The target is a ribosomal subunit interface protein from the Parcubacteria group.

Target sequence: MITNIKALSLELTPALNSYIREKISNLEKRLGDQADNSQINVEVGLITHHHKTGQIFRAEMNLVYRGKQLRTVAENEDMYLAVDGAKDLMMREVNKYDKRQKSIFRRGGRAIKNLFRGWRG

Starting binder sequence: PPTVTIEIPDSGNREDVRRIAEGYARMIRAELRKHGKKIKRVRAVIRYGRRREDGKKVALITFYVIPAN

Folding the sequences together gives this model.
Amino acid sequence: MITNIKALSLELTPALNSYIREKISNLEKRLGDQADNSQINVEVGLITHHHKTGQIFRAEMNLVYRGKQLRTVAENEDMYLAVDGAKDLMMREVNKYDKRQKSIFRRGGRAIKNLFRGWRG
Amino acid sequence: PPTVTIEIPDSGNREDVRRIAEGYARMIRAELRKHGKKIKRVRAVIRYGRRREDGKKVALITFYVIPAN
Repeated sequence: MITNIKALSLELTPALNSYIREKISNLEKRLGDQADNSQINVEVGLITHHHKTGQIFRAEMNLVYRGKQLRTVAENEDMYLAVDGAKDLMMREVNKYDKRQKSIFRRGGRAIKNLFRGWRG
Repeated sequence: PPTVTIEIPDSGNREDVRRIAEGYARMIRAELRKHGKKIKRVRAVIRYGRRREDGKKVALITFYVIPAN
């Protein structure tokens, strides 16, 4: 799967890069044979809050899956948990897309088989 | 030749609709060949619109079965 990782307002350390690539590898396994036709762009960054003491990190994933662009965003006080969150949401989006496509295709398949009862050729 | 029309939801992604239409065309060819029919091709024509009842986007896929000579 074509993979691009970008960091905004933080350092993309080797450790963070490896963690993101591990999570993408898990997503890639879910995509199966579609992985070679897929592309993911990952953006990670620090969200600035003015005088607050907490830091909020943002992870965004944009996946092109079966020609459809899927986008997920997660925020967390821990950059690694933000990455986990964005990946888990993306996994859920992929599953939801596949379930809908299977449902549509099954309904049409039944309709097609029913039509053969009335067709004479 | 007989025609078949199937309505499906329109996700707004034309590749999704085309992929489903291609899958249905393959299924139609397989079913007809299973019953001994000689088929040159199955042509799909896709039209987009909205359902009057609820305004939801739909794709209407009409299949034309073209027999072999």

All structures and effects on binding described here are a prediction model's estimates, presumably reasonable but not measured.

## Design 1: positions 23 and 31

G23→Y and E31→Y, both in the binder's first helix, together score below the start, which is the running best. G23 only grazes target F105, while E31 lies against target K113. With the two tyrosines the binder can no longer be placed reliably, so there are no new contacts to read, and neither ring can be blamed alone.

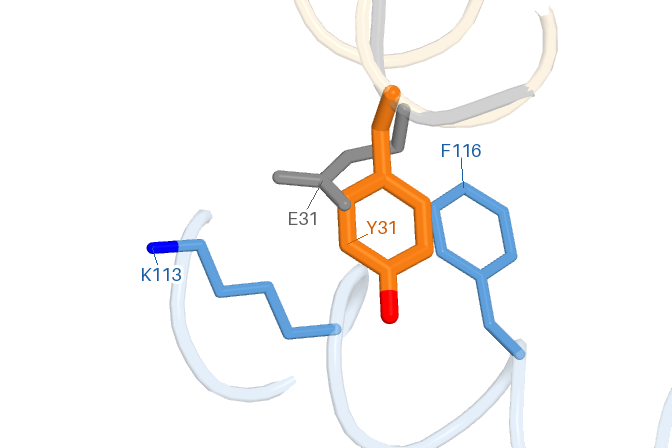
E31→Y overlaid on the earlier pose near target K113 and F116, with the old side chain gray, the new one orange and target residues blue. Throughout, dashed lines are the polar contacts of just the one model drawn; only those that persist from model to model count as bonds in the text.

## Design 2: position 20

I20→F also scores below the running best. The isoleucine reaches from the binder helix to target I104, and the phenylalanine variant has no dependable pose. Both side chains are hydrophobic, so the ring's size or shape is the likely problem.

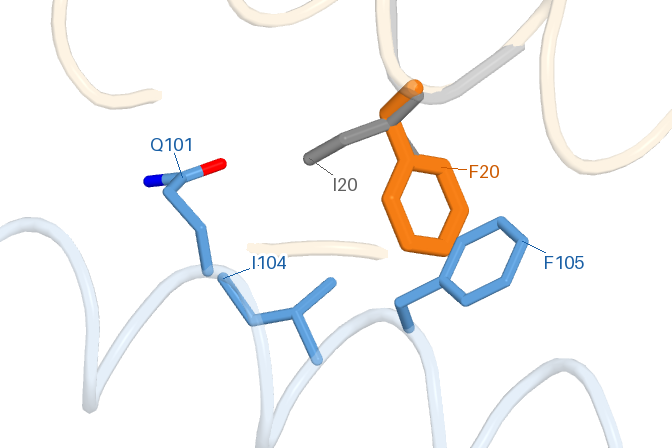
I20→F laid onto the earlier pose, with target Q101, I104 and F105.

## Design 3: position 9

With P9→A, the design falls below the running best. P9, in the binder's first strand, also rests on target I104, and with alanine the docking becomes uncertain. Proline offers both a nonpolar ring and a restrained backbone, and losing either could matter.

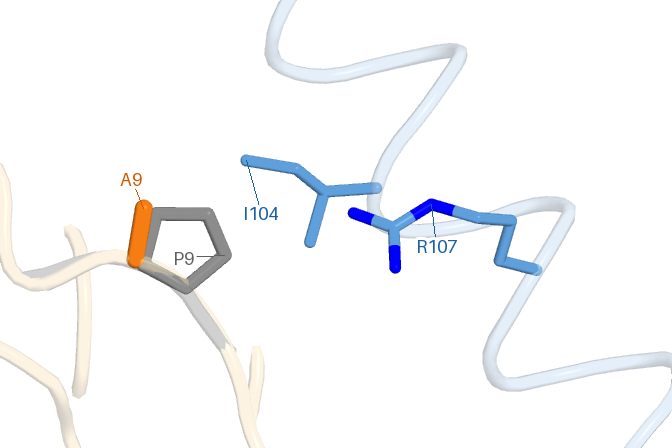
P9→A laid onto the earlier pose, beside target I104 and R107.

## Design 4: positions 16 and 27

The helix substitutions D16→W and M27→E score below the running best. D16 leans on target Y97 and hydrogen bonds to it, while M27 covers target F105, G109 and I112. The variant's placement is unreliable. A bulky indole at a polar site and a carboxylate on a nonpolar surface are both plausible causes.

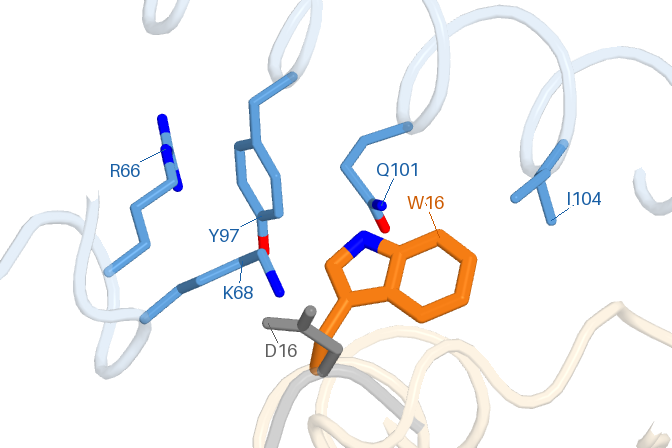
D16→W overlaid on the earlier pose, among target R66, K68, Y97, Q101 and I104.

## Design 5: positions 16 and 28

Pairing D16→N with I28→M gives a score below the running best. Asparagine removes the charge from the residue bonded to target Y97, and methionine replaces a branched side chain on target I112 with a flexible one. The changes look mild, yet the model cannot settle on a complex, and their effects cannot be separated.

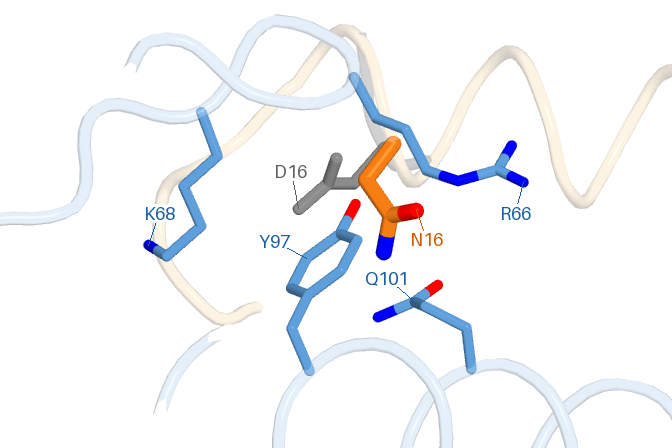
D16→N laid onto the earlier pose, with target R66, K68, Y97 and Q101.

## Design 6: positions 16 and 24

D16→H with Y24→K scores below the running best, which is still the start. Binder Y24 spreads over target F105, G108 and I112 and hydrogen bonds to the backbone of I104. No trustworthy pose emerges for the variant. Lysine would bring a charge onto that nonpolar patch, though losing the acid at position 16 may also count.

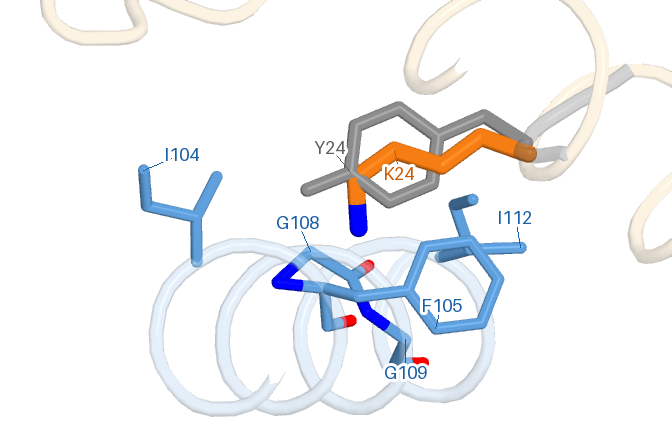
Y24→K overlaid on the earlier pose, with target I104, F105, G108, G109 and I112.

## Design 7: position 15

E15→D scores level with the running best and is not kept. Neither acid makes a lasting contact with the target from this helix position, so shortening the side chain while keeping its charge presumably changes little.

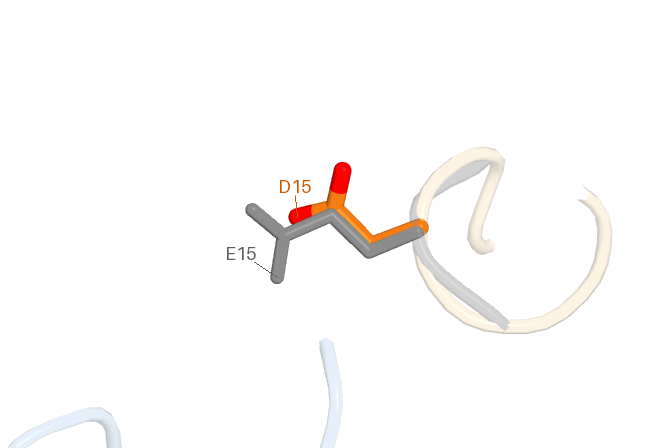
E15→D with the old binder laid onto the new pose and no target residue near enough to draw.

## Design 8: position 32

L32→A scores far above the running best and takes its place. Leucine at this helix position touches target F116 and W119, whereas alanine touches only F116. On the binder's first strand, V4 gains target A111 and I6 gains G108 and A111. Meanwhile binder I8 loses target I104, and M27 loses F105 and G109.

The pattern suggests that leucine props the partners apart and that a methyl group lets the strand settle against the target helix. A side chain can make hydrophobic contacts and still be too large for its site.

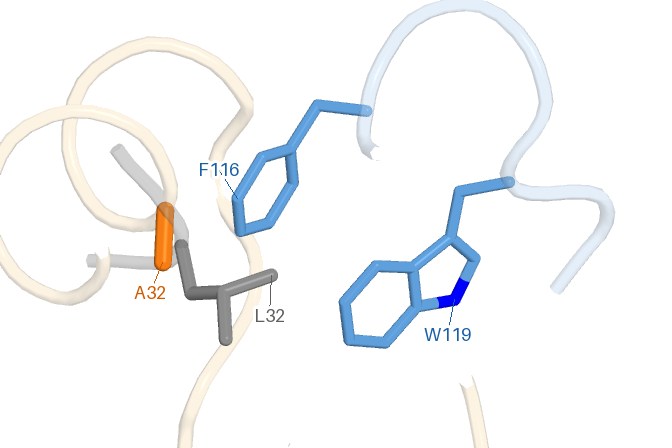
L32→A beside target F116 and W119.

## Design 9: position 65

Added to the A32 design, V65→I scores about the same and is not carried forward. Valine in the binder's third strand meets target W119. Isoleucine also reaches L115 and F116, but binder I6 loses target A111, so the gain in one place may be offset in another.

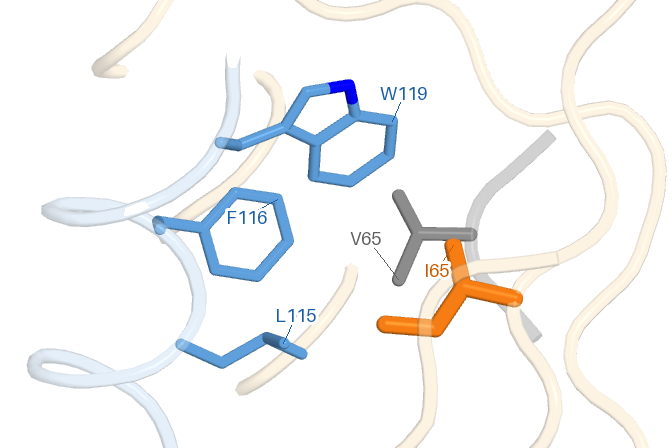
V65→I with target L115, F116 and W119.

## Design 10: position 13

N13→S neither raises nor lowers the score appreciably, and the running best stands. The loop asparagine hydrogen bonds to the backbone of target G67, which the shorter serine only brushes. A new hydrogen bond from binder D16 to target Q101 may compensate.

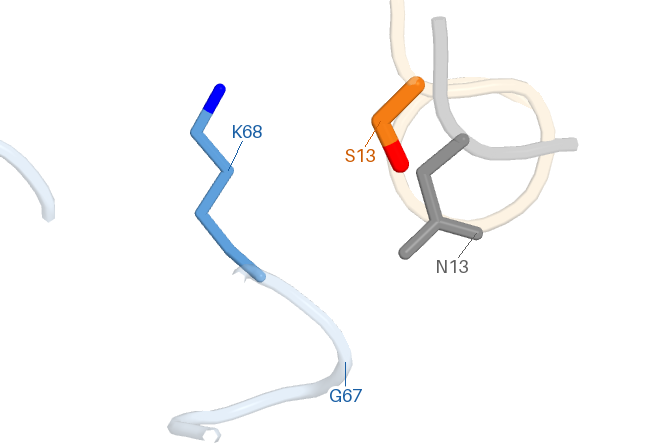
N13→S near target G67 and K68.

## Design 11: positions 24 and 39

Together, Y24→L and I39→F score on a par with the running best, and neither is kept. Of the tyrosine's contacts, leucine retains only target F105. In a binder loop, I39 skims target F116, while F39 finds no stable partner. Binder I8 regains target I104 and M27 regains F105, perhaps making up for the smaller residue at 24. The tyrosine's hydrogen bond appears dispensable here.

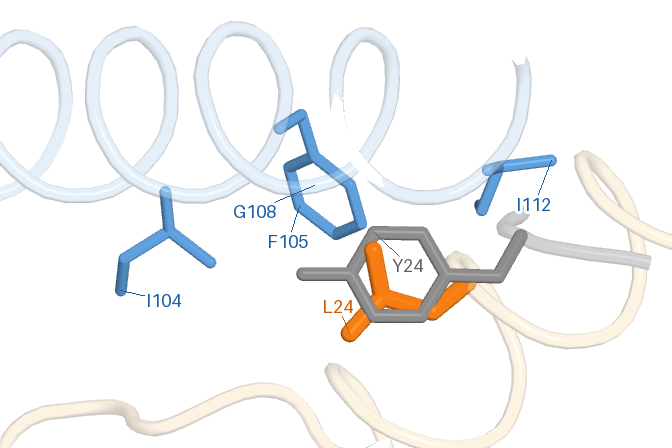
Y24→L against target I104, F105, G108 and I112.

## Design 12: position 28

I28→W drops the score far below the running best. The isoleucine now sits against target I112 and F116, and with tryptophan no convincing complex is predicted. There is probably no room for an indole where the two helices meet.

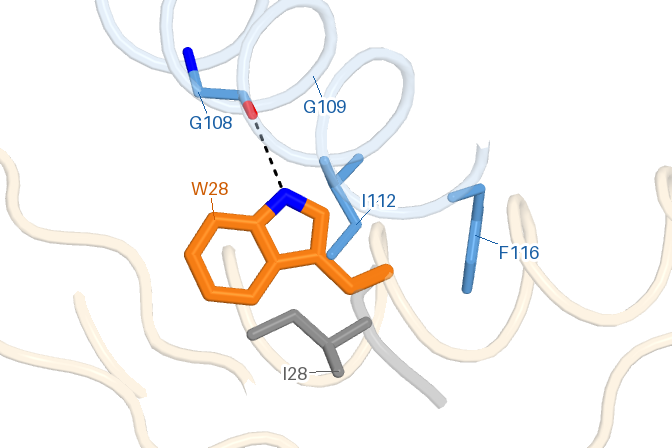
I28→W with target G108, G109, I112 and F116.

## Design 13: positions 13 and 24

The combination of N13→D and Y24→F scores above the running best, and both are carried forward with A32. D13 trades the hydrogen bond to target G67 for a salt bridge with target K68. F24 gives up the bond to the backbone of target I104 but packs against that residue, as well as F105, G108 and I112.

Elsewhere, the backbone of binder P9 hydrogen bonds to target R100, and binder R19 to the backbone of G67. Binder I8 recovers I104, while I6 loses A111. An acid beside a lysine and a plain ring on a nonpolar patch both make chemical sense, but the credit belongs to the pair.

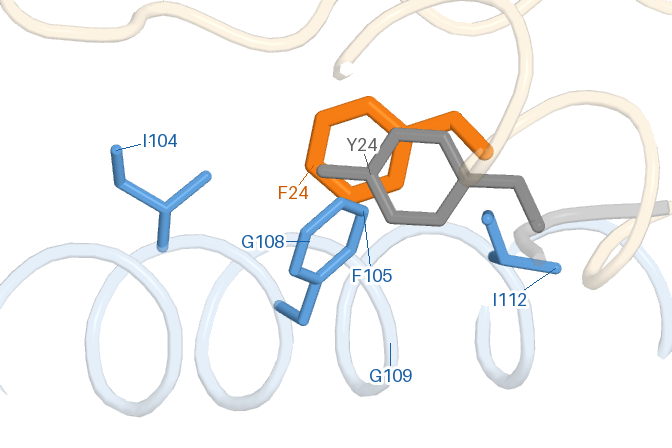
Y24→F against target I104, F105, G108, G109 and I112.

## Design 14: position 23

G23→F scores below the new running best. The ring rests on target F105, which glycine hardly reaches, and binder M27 shifts from F105 to target I112. The backbone of binder E7 also gains a hydrogen bond to target R107. These contacts do not clearly explain the loss, although an aromatic ring here may crowd M27, which would also fit the earlier tyrosine.

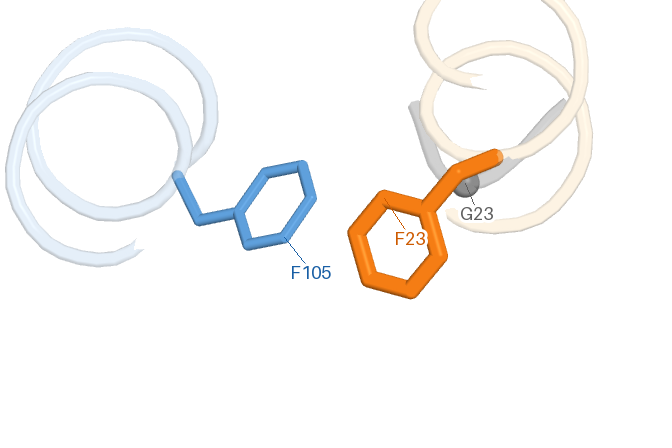
G23→F next to target F105.

## Design 15: position 11

With S11→D the design scores above the running best and replaces it. The loop serine makes only glancing contact with target K68 and R100, whereas aspartate forms a salt bridge with K68. Binder D16 also gains packing against target K68 and Y97. Another acid close to D13 probably suits this positively charged part of the target.

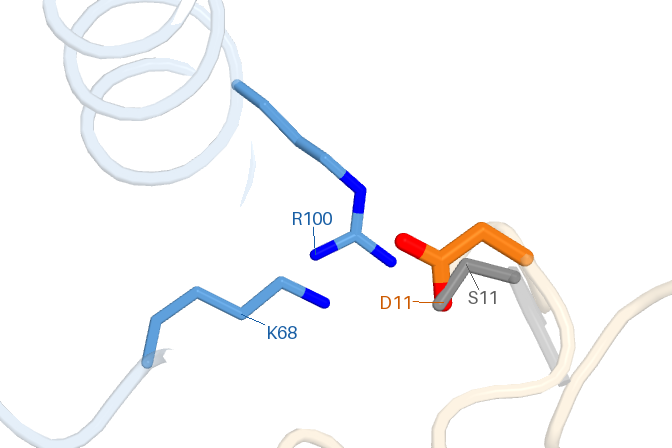
S11→D with target K68 and R100.

## Design 16: position 16

D16→E scores much like the running best, so aspartate stays. The longer glutamate keeps the hydrogen bond and packing with target Y97, and adds a hydrogen bond to Q101 and a salt bridge with R100. It leaves target K68, however, and binder I20 loses Q101. The exchange seems to be roughly even.

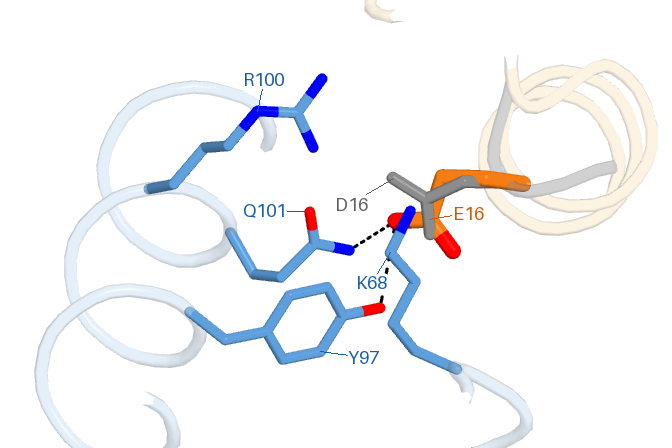
D16→E among target K68, Y97, R100 and Q101.

## Design 17: position 2

The score is essentially unchanged by P2→E, which is not kept. Proline and glutamate both lie against target W119 from the binder's N-terminal loop, suggesting that this contact does not depend on proline's ring.

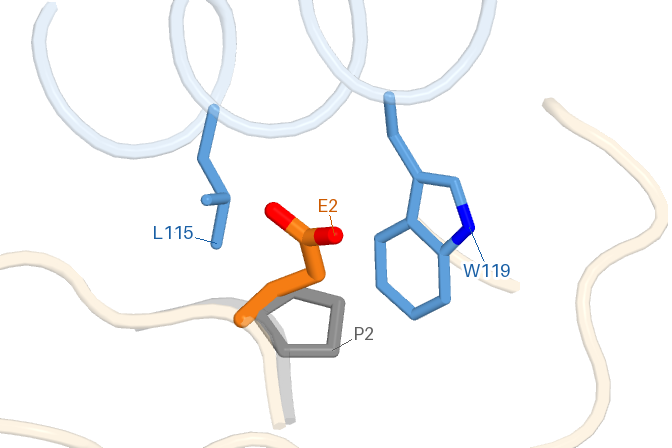
P2→E near target L115 and W119.

## Design 18: position 23

G23→Q scores even with the running best and is not adopted. Glutamine turns glycine's marginal contact with target F105 into packing, while binder D16 loses target K68. A flexible side chain may fit here more easily than an aromatic ring, but it brings no predicted benefit.

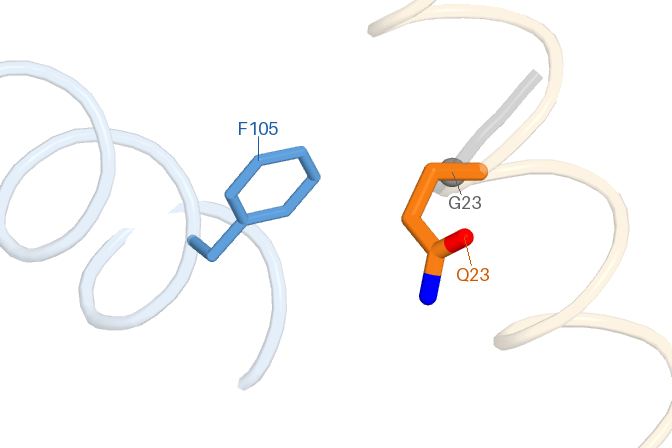
G23→Q next to target F105.

## The overall best

Design 15 is the best overall, carrying S11→D, N13→D, Y24→F and L32→A. It scores far above the start, and its interface is predicted with confidence.

Final binder sequence: PPTVTIEIPDDGDREDVRRIAEGFARMIRAEARKHGKKIKRVRAVIRYGRRREDGKKVALITFYVIPAN

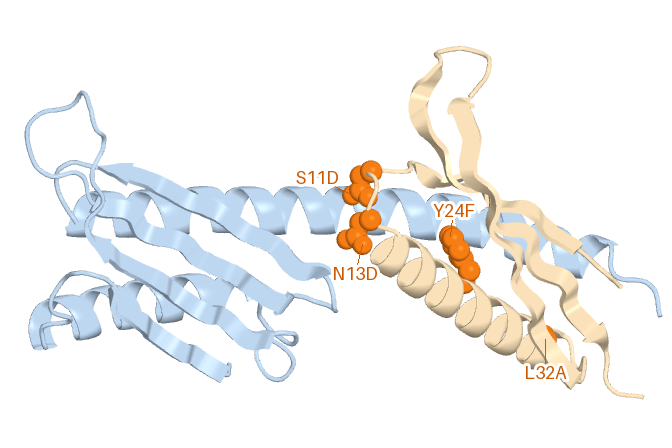
The final complex, with the target pale blue, the binder pale orange and side chains that differ from the start as orange spheres.

## What this target wants

The predictions favor a closely fitted nonpolar face along the target helix from I104 to F116. The binder helix supplies I20, F24, M27, I28 and A32, and its first strand adds V4, I6, I8 and P9. The clearest preference is for a small residue, alanine over leucine, at 32. Isoleucine is favored at 20 and 28, and proline at 9. Position 24 appears to want a hydrophobic side chain, with no need for a hydroxyl.

Near target K68, Y97 and R100, the predictions favor acids. Binder D11 helps on its own, D13 helps as part of a pair with F24, and either aspartate or glutamate serves at 16. Around target W119, binder positions 2 and 65 tolerate the substitutions tried without gaining from them.

The main thing to avoid is added aromatic bulk at binder positions 20, 23 and especially 28. Charges at 24 or 27, tyrosine at 31 and loss of the acid at 16 are also suspect, though each appears only alongside another substitution. Across these designs, predicted binding seems to follow fit and complementary charge more than added contact alone.